The target is a thioesterase family protein from Erysipelotrichaceae.

Target sequence: MELYSVIYRTVEAENLAMVMKSGDLPVLATPQMIAWMEEASCKIAQTKEGYNTVGISMNVSHDAPSPLHARIRIVSHLLEVQGKIYTFEVSAYCGDTCIGKGVHKRAAVNRERFMAKLN

Starting antibody Fv, with the heavy chain (HC) and light chain (LC) each numbered sequentially: VH: QVKLVQSGAEVKKPGASVKVSCKASGYTFNFYYLAWVRQAPGQGLEWIGEILPSKGKTNYAQKFQGRATMTADTSTSTVYMELSSLRSEDTAVYYCAREEIYMDLLDVWGQGTTVTVSS VL: DIQMTQSPSSLSASVGDRVTITCQASQDISNWLNWYQQKPGKAPKLLIYYASTLQSGVPSRFSGSGSGTDYTFTISSLQPEDIATYYCQQDYSIYLTFGGGTKVEIK

Predicted complex (target, then binder):
């Protein structure tokens, strides 16, 4: 089982807080950093045929701003699998600076049964 | 606090039907499958089937197909299980149990309803 | 239907003994196997899911192991409050089935 996932993203206009309406400034949106952390985490979780993982919690800090065109490295580290619950340590970097970090949890769910609950 | 409260004991003659209720509280009733499991005196656990209350979607064990009917009343947060054409071997304690939202584990059980079928 | 064969059907052991119960599935169930405890007069209680993961609040003396078709439940040091019947149950299929149960008594 892979324990780490790394993805690289560049801050583009669509990723800015002002464009995403999560703030008024042209800096990397917090929700966008979080979405990339979730994406990296999804790459680690292996599931049975007919199953998917769904995010059930995300507890992170956004510790430094990043401007347009900043190059971001996102790291997800699988810390624990407890049954169908996956716990990840997630972090993001601009150069050597950690711009955000935290803990993310995902649950493996039966796709058909879970979607039936929503209709 | 999540709670399942079942209807009281029933005594029936062979060939009759019985309808057991299970009233749920403390959670969003529509989002959870609710299962029925029975236990004959001195015997093990036997899964009867399940219902998704919001849709009335049911799955029954092969043994109970055609005899068990599960329904739900979302306005009262109550599930019903009706077993028809009763025989003495249907004498059992009937439990309802909630399936956990993500993993579908039987995490909360009702107190049980004793059904006695005798001549 | 996936048939679950549980053994032994009953056992008697002393306080402090290691107790082992086995459960065999009629096909590979890929660790989709749960263990329940049922004390006399009570509803069953989930102890272990996905073969080896303890439910919250369950004492560490309880453990599960196995894979494929063969699964094992262990009480490392039997306590008086562990008198109960124990059941395995598969949830690999949406059609759930239970093992026959193992009644554990203190001698």

All structures and effects described here are computed, not measured, and each outcome comes from comparing predicted interfaces.

## Variant 1: LC L54R and LC Y92R

LC L54, in CDR-L2, has no steady contact with the target. LC Y92, in CDR-L3, lies against target K48 and hydrogen-bonds to it through its own backbone. Replacing both with arginine is predicted to be deleterious, and the starting design stays. The complex cannot be placed reliably. Positive charge beside K48 may be responsible, but this variant cannot separate the swaps.

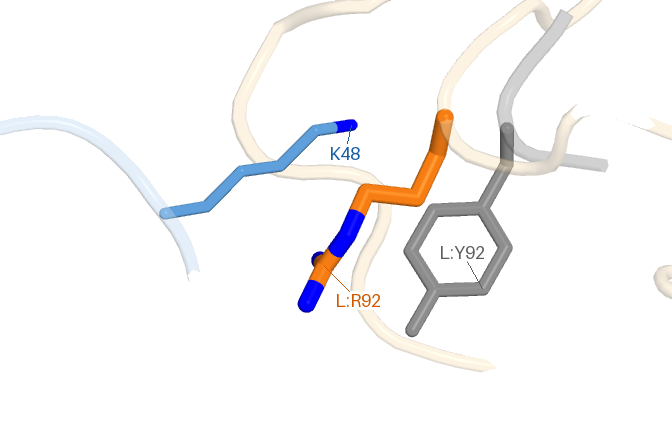
LC Y92R beside target K48, with the old side chain in gray, the new one in orange and target residues in blue. In every panel, a dashed line is a polar contact in that particular model; the description keeps to bonds found in a majority of the models.

## Variant 2: LC Y50E

LC Y50, in CDR-L2, rests on G83 in a target loop. The swap to glutamate brings a large predicted gain and becomes the best design so far.

LC E50 lies along target Q82, G83, K84 and I85. Its backbone hydrogen-bonds to Q82, and its side chain to the backbone of K84. LC W32 now reaches G83, while LC Y49 leaves it and HC Y102 loses target A107 and V109. The carboxylate probably anchors the loop by accepting a hydrogen bond from its exposed backbone.

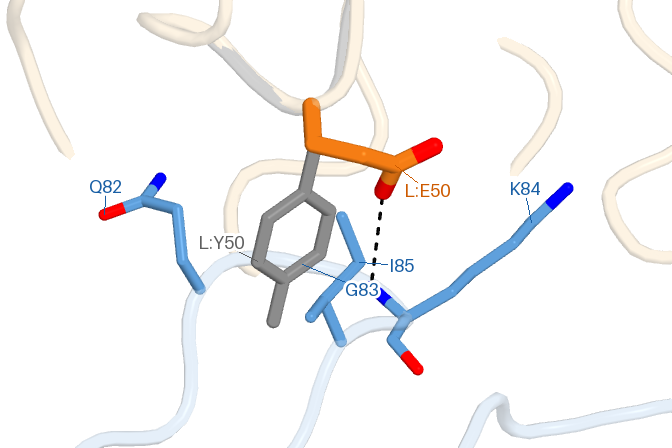
LC Y50E with target Q82, G83, K84 and I85, the old binder overlaid on the new pose.

## Variant 3: HC E50Y

HC E50, in CDR-H2, forms a salt bridge with R113 on a target helix. Tyrosine here is predicted to be neutral and is not kept. It lies against R113 and hydrogen-bonds to it, apparently an even trade for the charge pair, perhaps because HC E99 and HC D104 already supply that arginine with acidic partners.

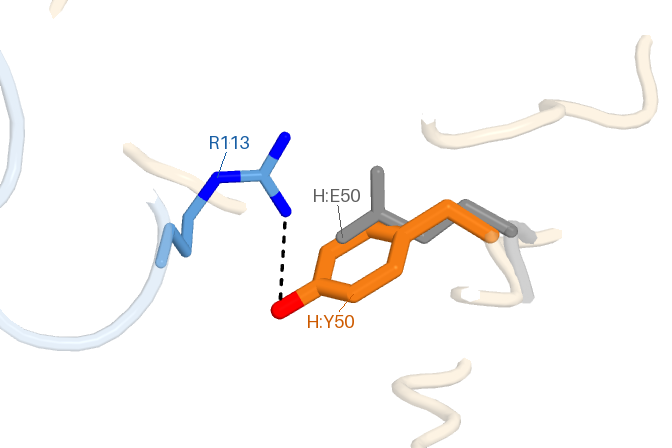
HC E50Y next to target R113.

## Variant 4: HC M103L and LC N31D

HC M103, in CDR-H3, contacts target K84 and I85, with its backbone hydrogen-bonded to K84. LC N31, in CDR-L1, only grazes target Q82 and G83. Together the swaps are predicted to be beneficial, and both carry forward.

HC L103 keeps the methionine's contacts, and LC D31 adds a hydrogen bond to Q82. That bond could help, as could leucine's lower flexibility, but neither swap is tested alone.

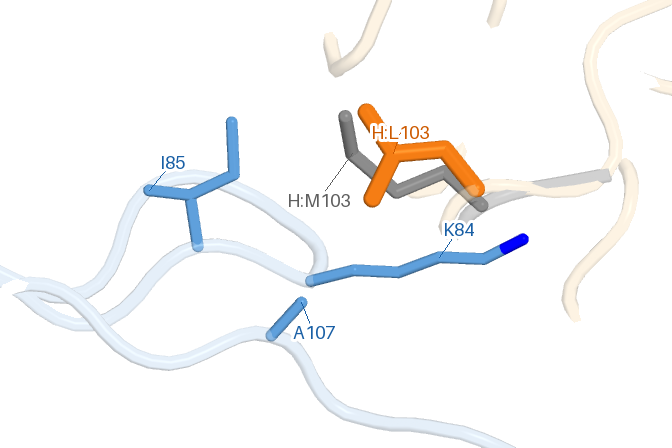
HC M103L with target K84, I85 and A107.

## Variant 5: HC F31K

HC F31, in CDR-H1, just brushes target K117. With lysine in its place, the prediction is essentially unchanged, so phenylalanine stays. The lysine is equally peripheral, although HC I101 gains contact with K117. This position seems too far out for its chemistry to matter much.

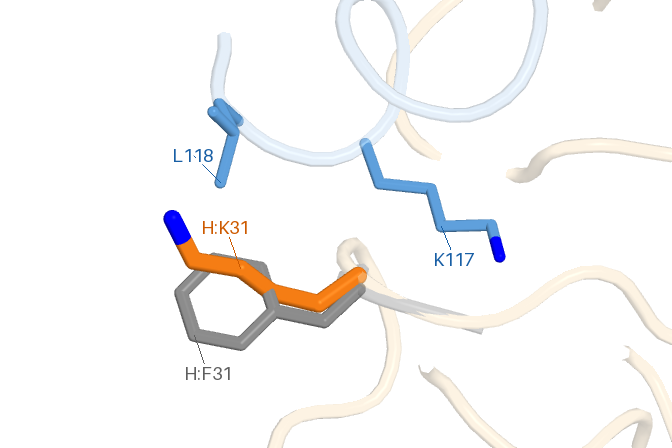
HC F31K near target K117 and L118.

## Variant 6: HC F31D and LC S52L

Aspartate replaces HC F31 at the fringe of target K117, and leucine replaces LC S52, a CDR-L2 residue hydrogen-bonded to target Q82. The pair is predicted to be neutral, and neither is retained.

HC D31 remains marginal, forming no salt bridge, while LC L52 exchanges the hydrogen bond for packing against Q82. HC K55 gains a hydrogen bond to the backbone of target A116, and HC I101 gains contact with K117. Both swapped positions look tolerant, though opposing effects could cancel.

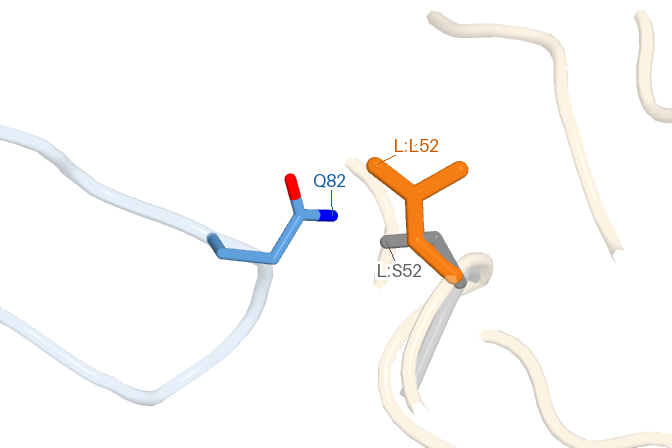
LC S52L beside target Q82.

## Variant 7: HC Y33W and HC E50Y

HC Y33, in CDR-H1, lies against target R113 and K117, and HC E50 pairs with the charge of R113. A predicted gain follows from these swaps, and both enter the best design so far.

HC W33 preserves the packing and adds a hydrogen bond to the backbone of R113, while HC Y50 settles against that same arginine. Aromatic rings suit long basic side chains, covering their hydrocarbon stems and attracting their charged tips. The earlier neutrality of HC E50Y points toward tryptophan or the combination, but HC Y33W is not tested alone.

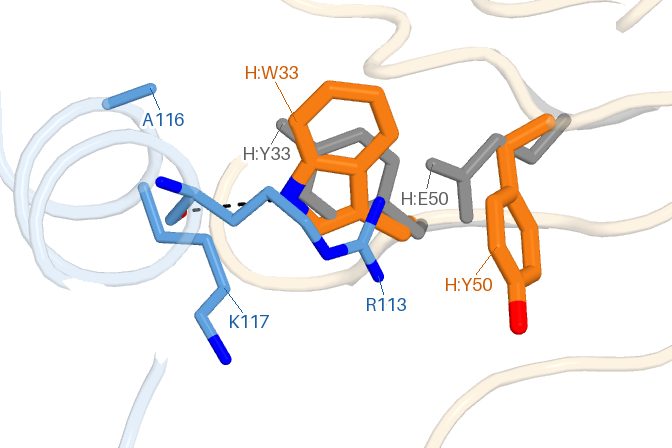
HC Y33W and HC E50Y with target R113, A116 and K117.

## Variant 8: HC L52T

HC L52, in CDR-H2, sits against target A116 and K117. Threonine causes a large predicted loss, and leucine stays.

The shorter, more polar side chain hardly reaches either residue. HC W33 loses its hydrogen bond to target R113, HC Y50 its packing there, and LC W32 its contact with target K48. New salt bridges join HC E99 to K117, HC D104 to target K84 and LC D28 to K48, without compensating. Leucine's nonpolar bulk probably seats the helix against the neighboring rings.

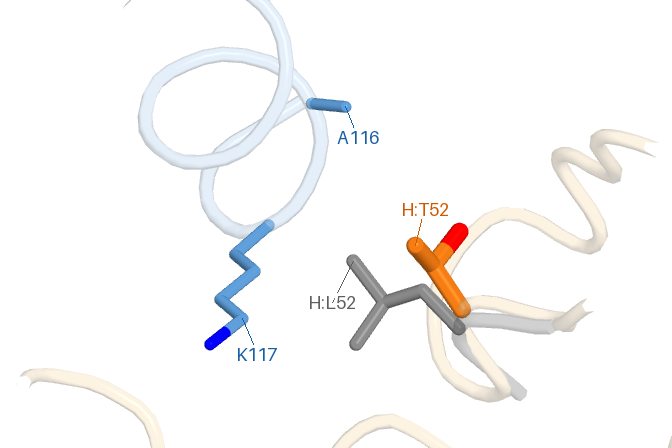
HC L52T with target A116 and K117, the old binder overlaid on the new pose.

## Variant 9: HC W33F and LC D31N

HC W33 covers target R113 and K117 and hydrogen-bonds to the R113 backbone, while LC D31 hydrogen-bonds to target Q82. The combined swaps are predicted to make no appreciable difference and are set aside.

HC F33 retains the packing without the hydrogen bond, and LC N31 merely skims target G83. Neither lost bond appears essential, which cautions against crediting them for the earlier gains. The contacts do not explain why this reversal costs so little.

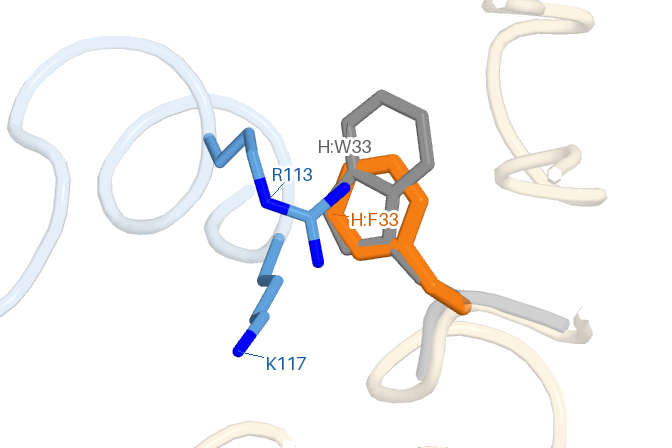
HC W33F against target R113 and K117.

## Variant 10: LC Y92R

This time LC Y92, with its packing and backbone hydrogen bond to target K48, is replaced alone. The swap is predicted to be strongly deleterious and is dropped.

Arginine keeps both kinds of contact but puts positive charge close to the lysine, and LC W32 loses touch with K48. Repulsion is the likely cause, and it may also account for the loss in variant 1.

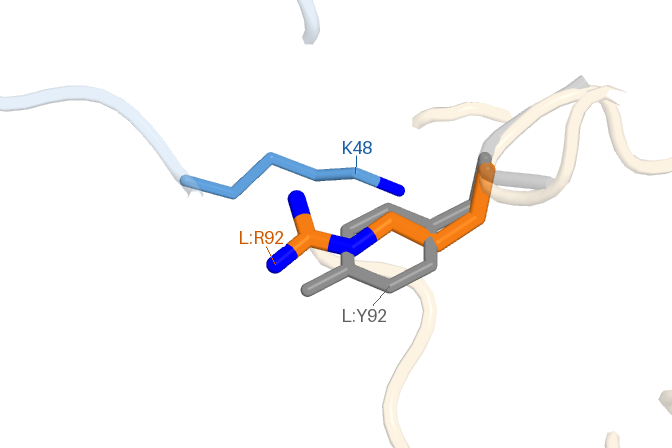
LC Y92R next to target K48.

## Variant 11: HC Y50W

HC Y50 rests against target R113. Enlarging it to tryptophan gives a predicted loss, so tyrosine remains.

The new ring still contacts R113, and LC I94 joins it. However, HC D104 switches a salt bridge from target K117 to K84, and LC W32 loses its hydrogen bond to the backbone of target G83. The extra bulk plausibly disturbs the surrounding polar network.

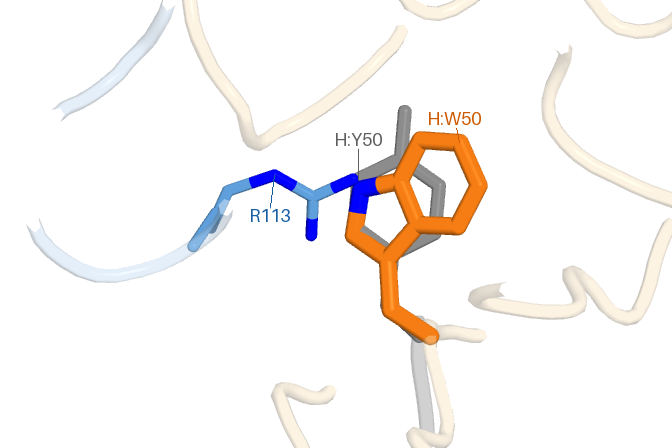
HC Y50W beside target R113.

## Variant 12: LC W32E

LC W32, in CDR-L1, spans target K48, Y51, G83 and K84 and hydrogen-bonds to the G83 backbone. The predicted loss with glutamate is large, and tryptophan is retained.

LC E32 forms salt bridges with K48 and K84 and a hydrogen bond to Y51, but the pose shifts. HC L103 and LC E50 lose their hydrogen bonds to K84, and LC E50 its packing on target Q82. HC Y102 gains target A107 and LC T53 gains G83. Matching the charges apparently cannot replace a broad ring that holds this region in register.

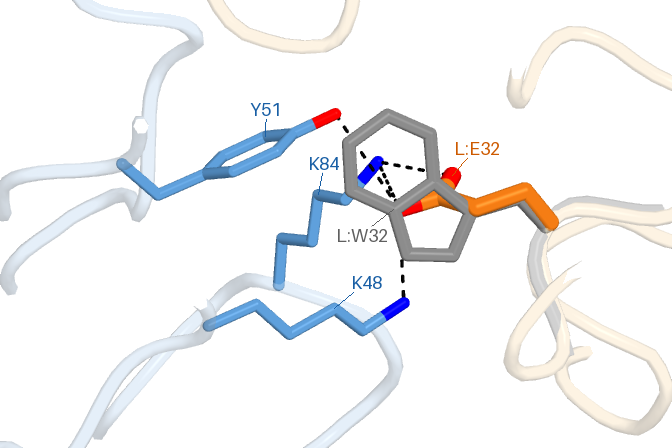
LC W32E with target K48, Y51 and K84, the old binder overlaid on the new pose.

## Variant 13: HC E99G and LC A51V

HC E99, in CDR-H3, forms a salt bridge with target R113, and LC A51, in CDR-L2, lightly touches target Q82. This pair is predicted to be severely deleterious and is discarded.

No dependable binding arrangement emerges. Glycine removes a charge partner and may loosen CDR-H3, while valine may crowd CDR-L2, so either could be responsible.

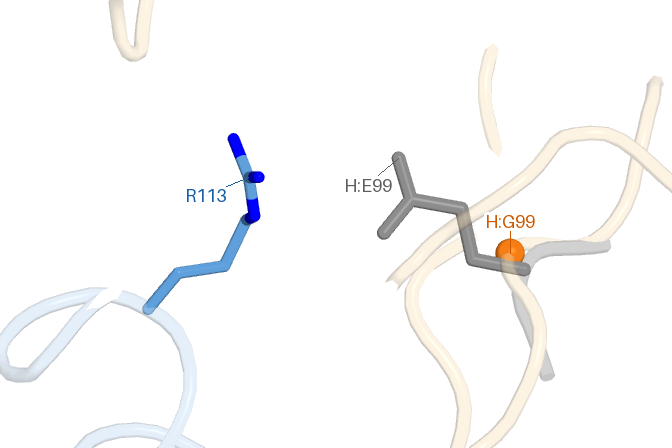
HC E99G near target R113.

## Variant 14: HC W33E and HC I101E

HC W33 packs against target R113 and K117 and hydrogen-bonds to the R113 backbone. HC I101, in CDR-H3, contacts K117 through its side chain and a backbone hydrogen bond. Making both glutamate produces a large predicted loss, and neither swap carries forward.

The placement of the complex becomes uncertain. The swaps probably strip nonpolar cover from the basic side chains and crowd acids near HC E99 and HC D104, though their individual effects are unknown.

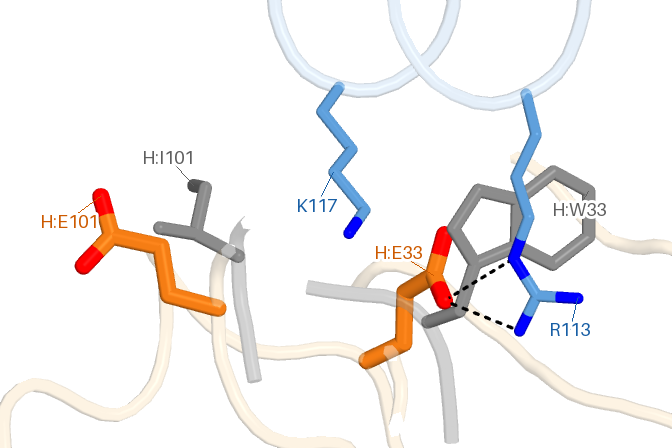
HC W33E and HC I101E with target R113 and K117.

## Variant 15: HC Y50W and HC I101L

HC Y50 contacts target R113, while HC I101 lies along target K117 and hydrogen-bonds to it through the backbone. The variant is predicted to be deleterious, leaving the best design so far unchanged.

HC W50 and LC I94 contact R113, and HC L101 keeps the hydrogen bond but loses the packing. HC D104 abandons both R113 and K117 for target K84. Since HC Y50W gives a predicted loss by itself, the leucine's contribution is unclear.

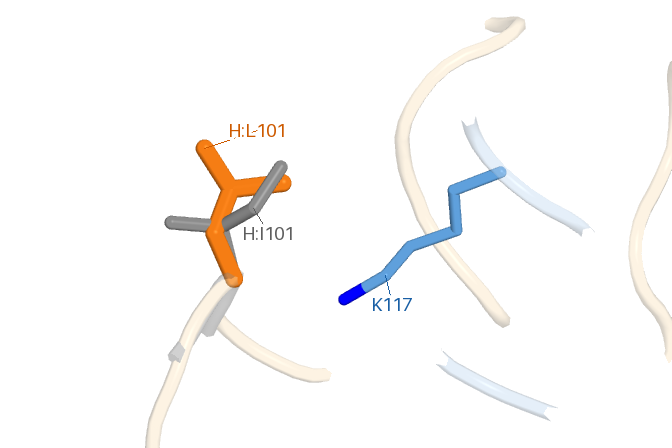
HC I101L beside target K117.

## Variant 16: LC E50Y

LC E50 lies along target Q82, G83 and K84, hydrogen-bonding to Q82 and the K84 backbone. Restoring tyrosine results in a large predicted loss, so glutamate stays.

The ring touches the whole stretch from Q82 to I85 but makes neither hydrogen bond. Together with variant 2, this suggests that polar anchoring matters more here than contact alone.

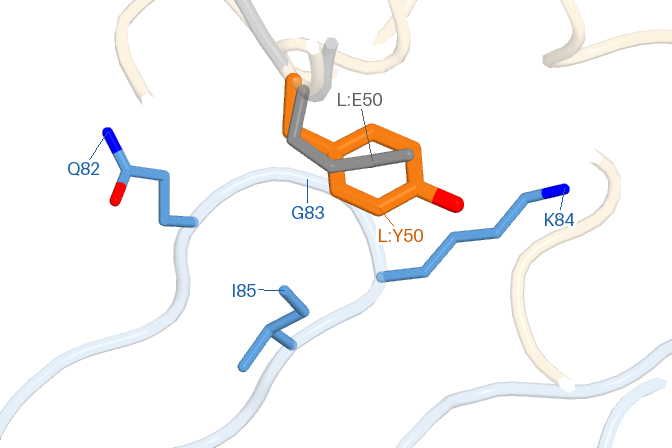
LC E50Y with target Q82, G83, K84 and I85.

## The final design

The best design overall is variant 7, carrying HC Y33W, HC E50Y, HC M103L, LC N31D and LC Y50E. It shows a large predicted gain over the start, with a confidently modelled interface.

Final sequence: VH: QVKLVQSGAEVKKPGASVKVSCKASGYTFNFYWLAWVRQAPGQGLEWIGYILPSKGKTNYAQKFQGRATMTADTSTSTVYMELSSLRSEDTAVYYCAREEIYLDLLDVWGQGTTVTVSS VL: DIQMTQSPSSLSASVGDRVTITCQASQDISDWLNWYQQKPGKAPKLLIYEASTLQSGVPSRFSGSGSGTDYTFTISSLQPEDIATYYCQQDYSIYLTFGGGTKVEIK

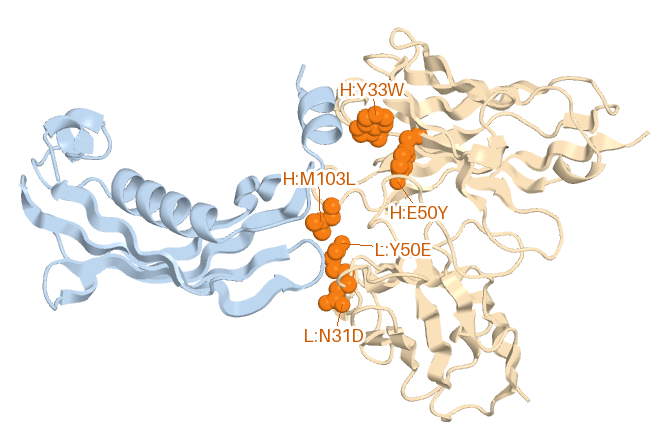
The final complex, with the target in pale blue, the binder in pale orange and side chains that differ from the start as orange spheres.

## What the target wants

At the target's Q82 to I85 turn, the predictions favor glutamate at LC 50 to engage the backbone, the best-supported improvement. Beside it they favor the broad ring of LC W32, and tyrosine over arginine at LC 92, facing target K48. LC D91 pairs with target K84, and HC Y102 covers target V54, I56 and F114, although neither is varied.

At the helix bearing target R113 and K117, they favor an aromatic residue at HC 33, tyrosine over tryptophan at HC 50, and nonpolar bulk at HC 52. HC I101 and the acids HC E99 and HC D104 complete this site, with less direct evidence for each. HC 31 appears tolerant.

The predictions argue against positive charge beside K48, a short polar residue at HC 52, and trading well-packed rings for acids simply because the target surface is basic.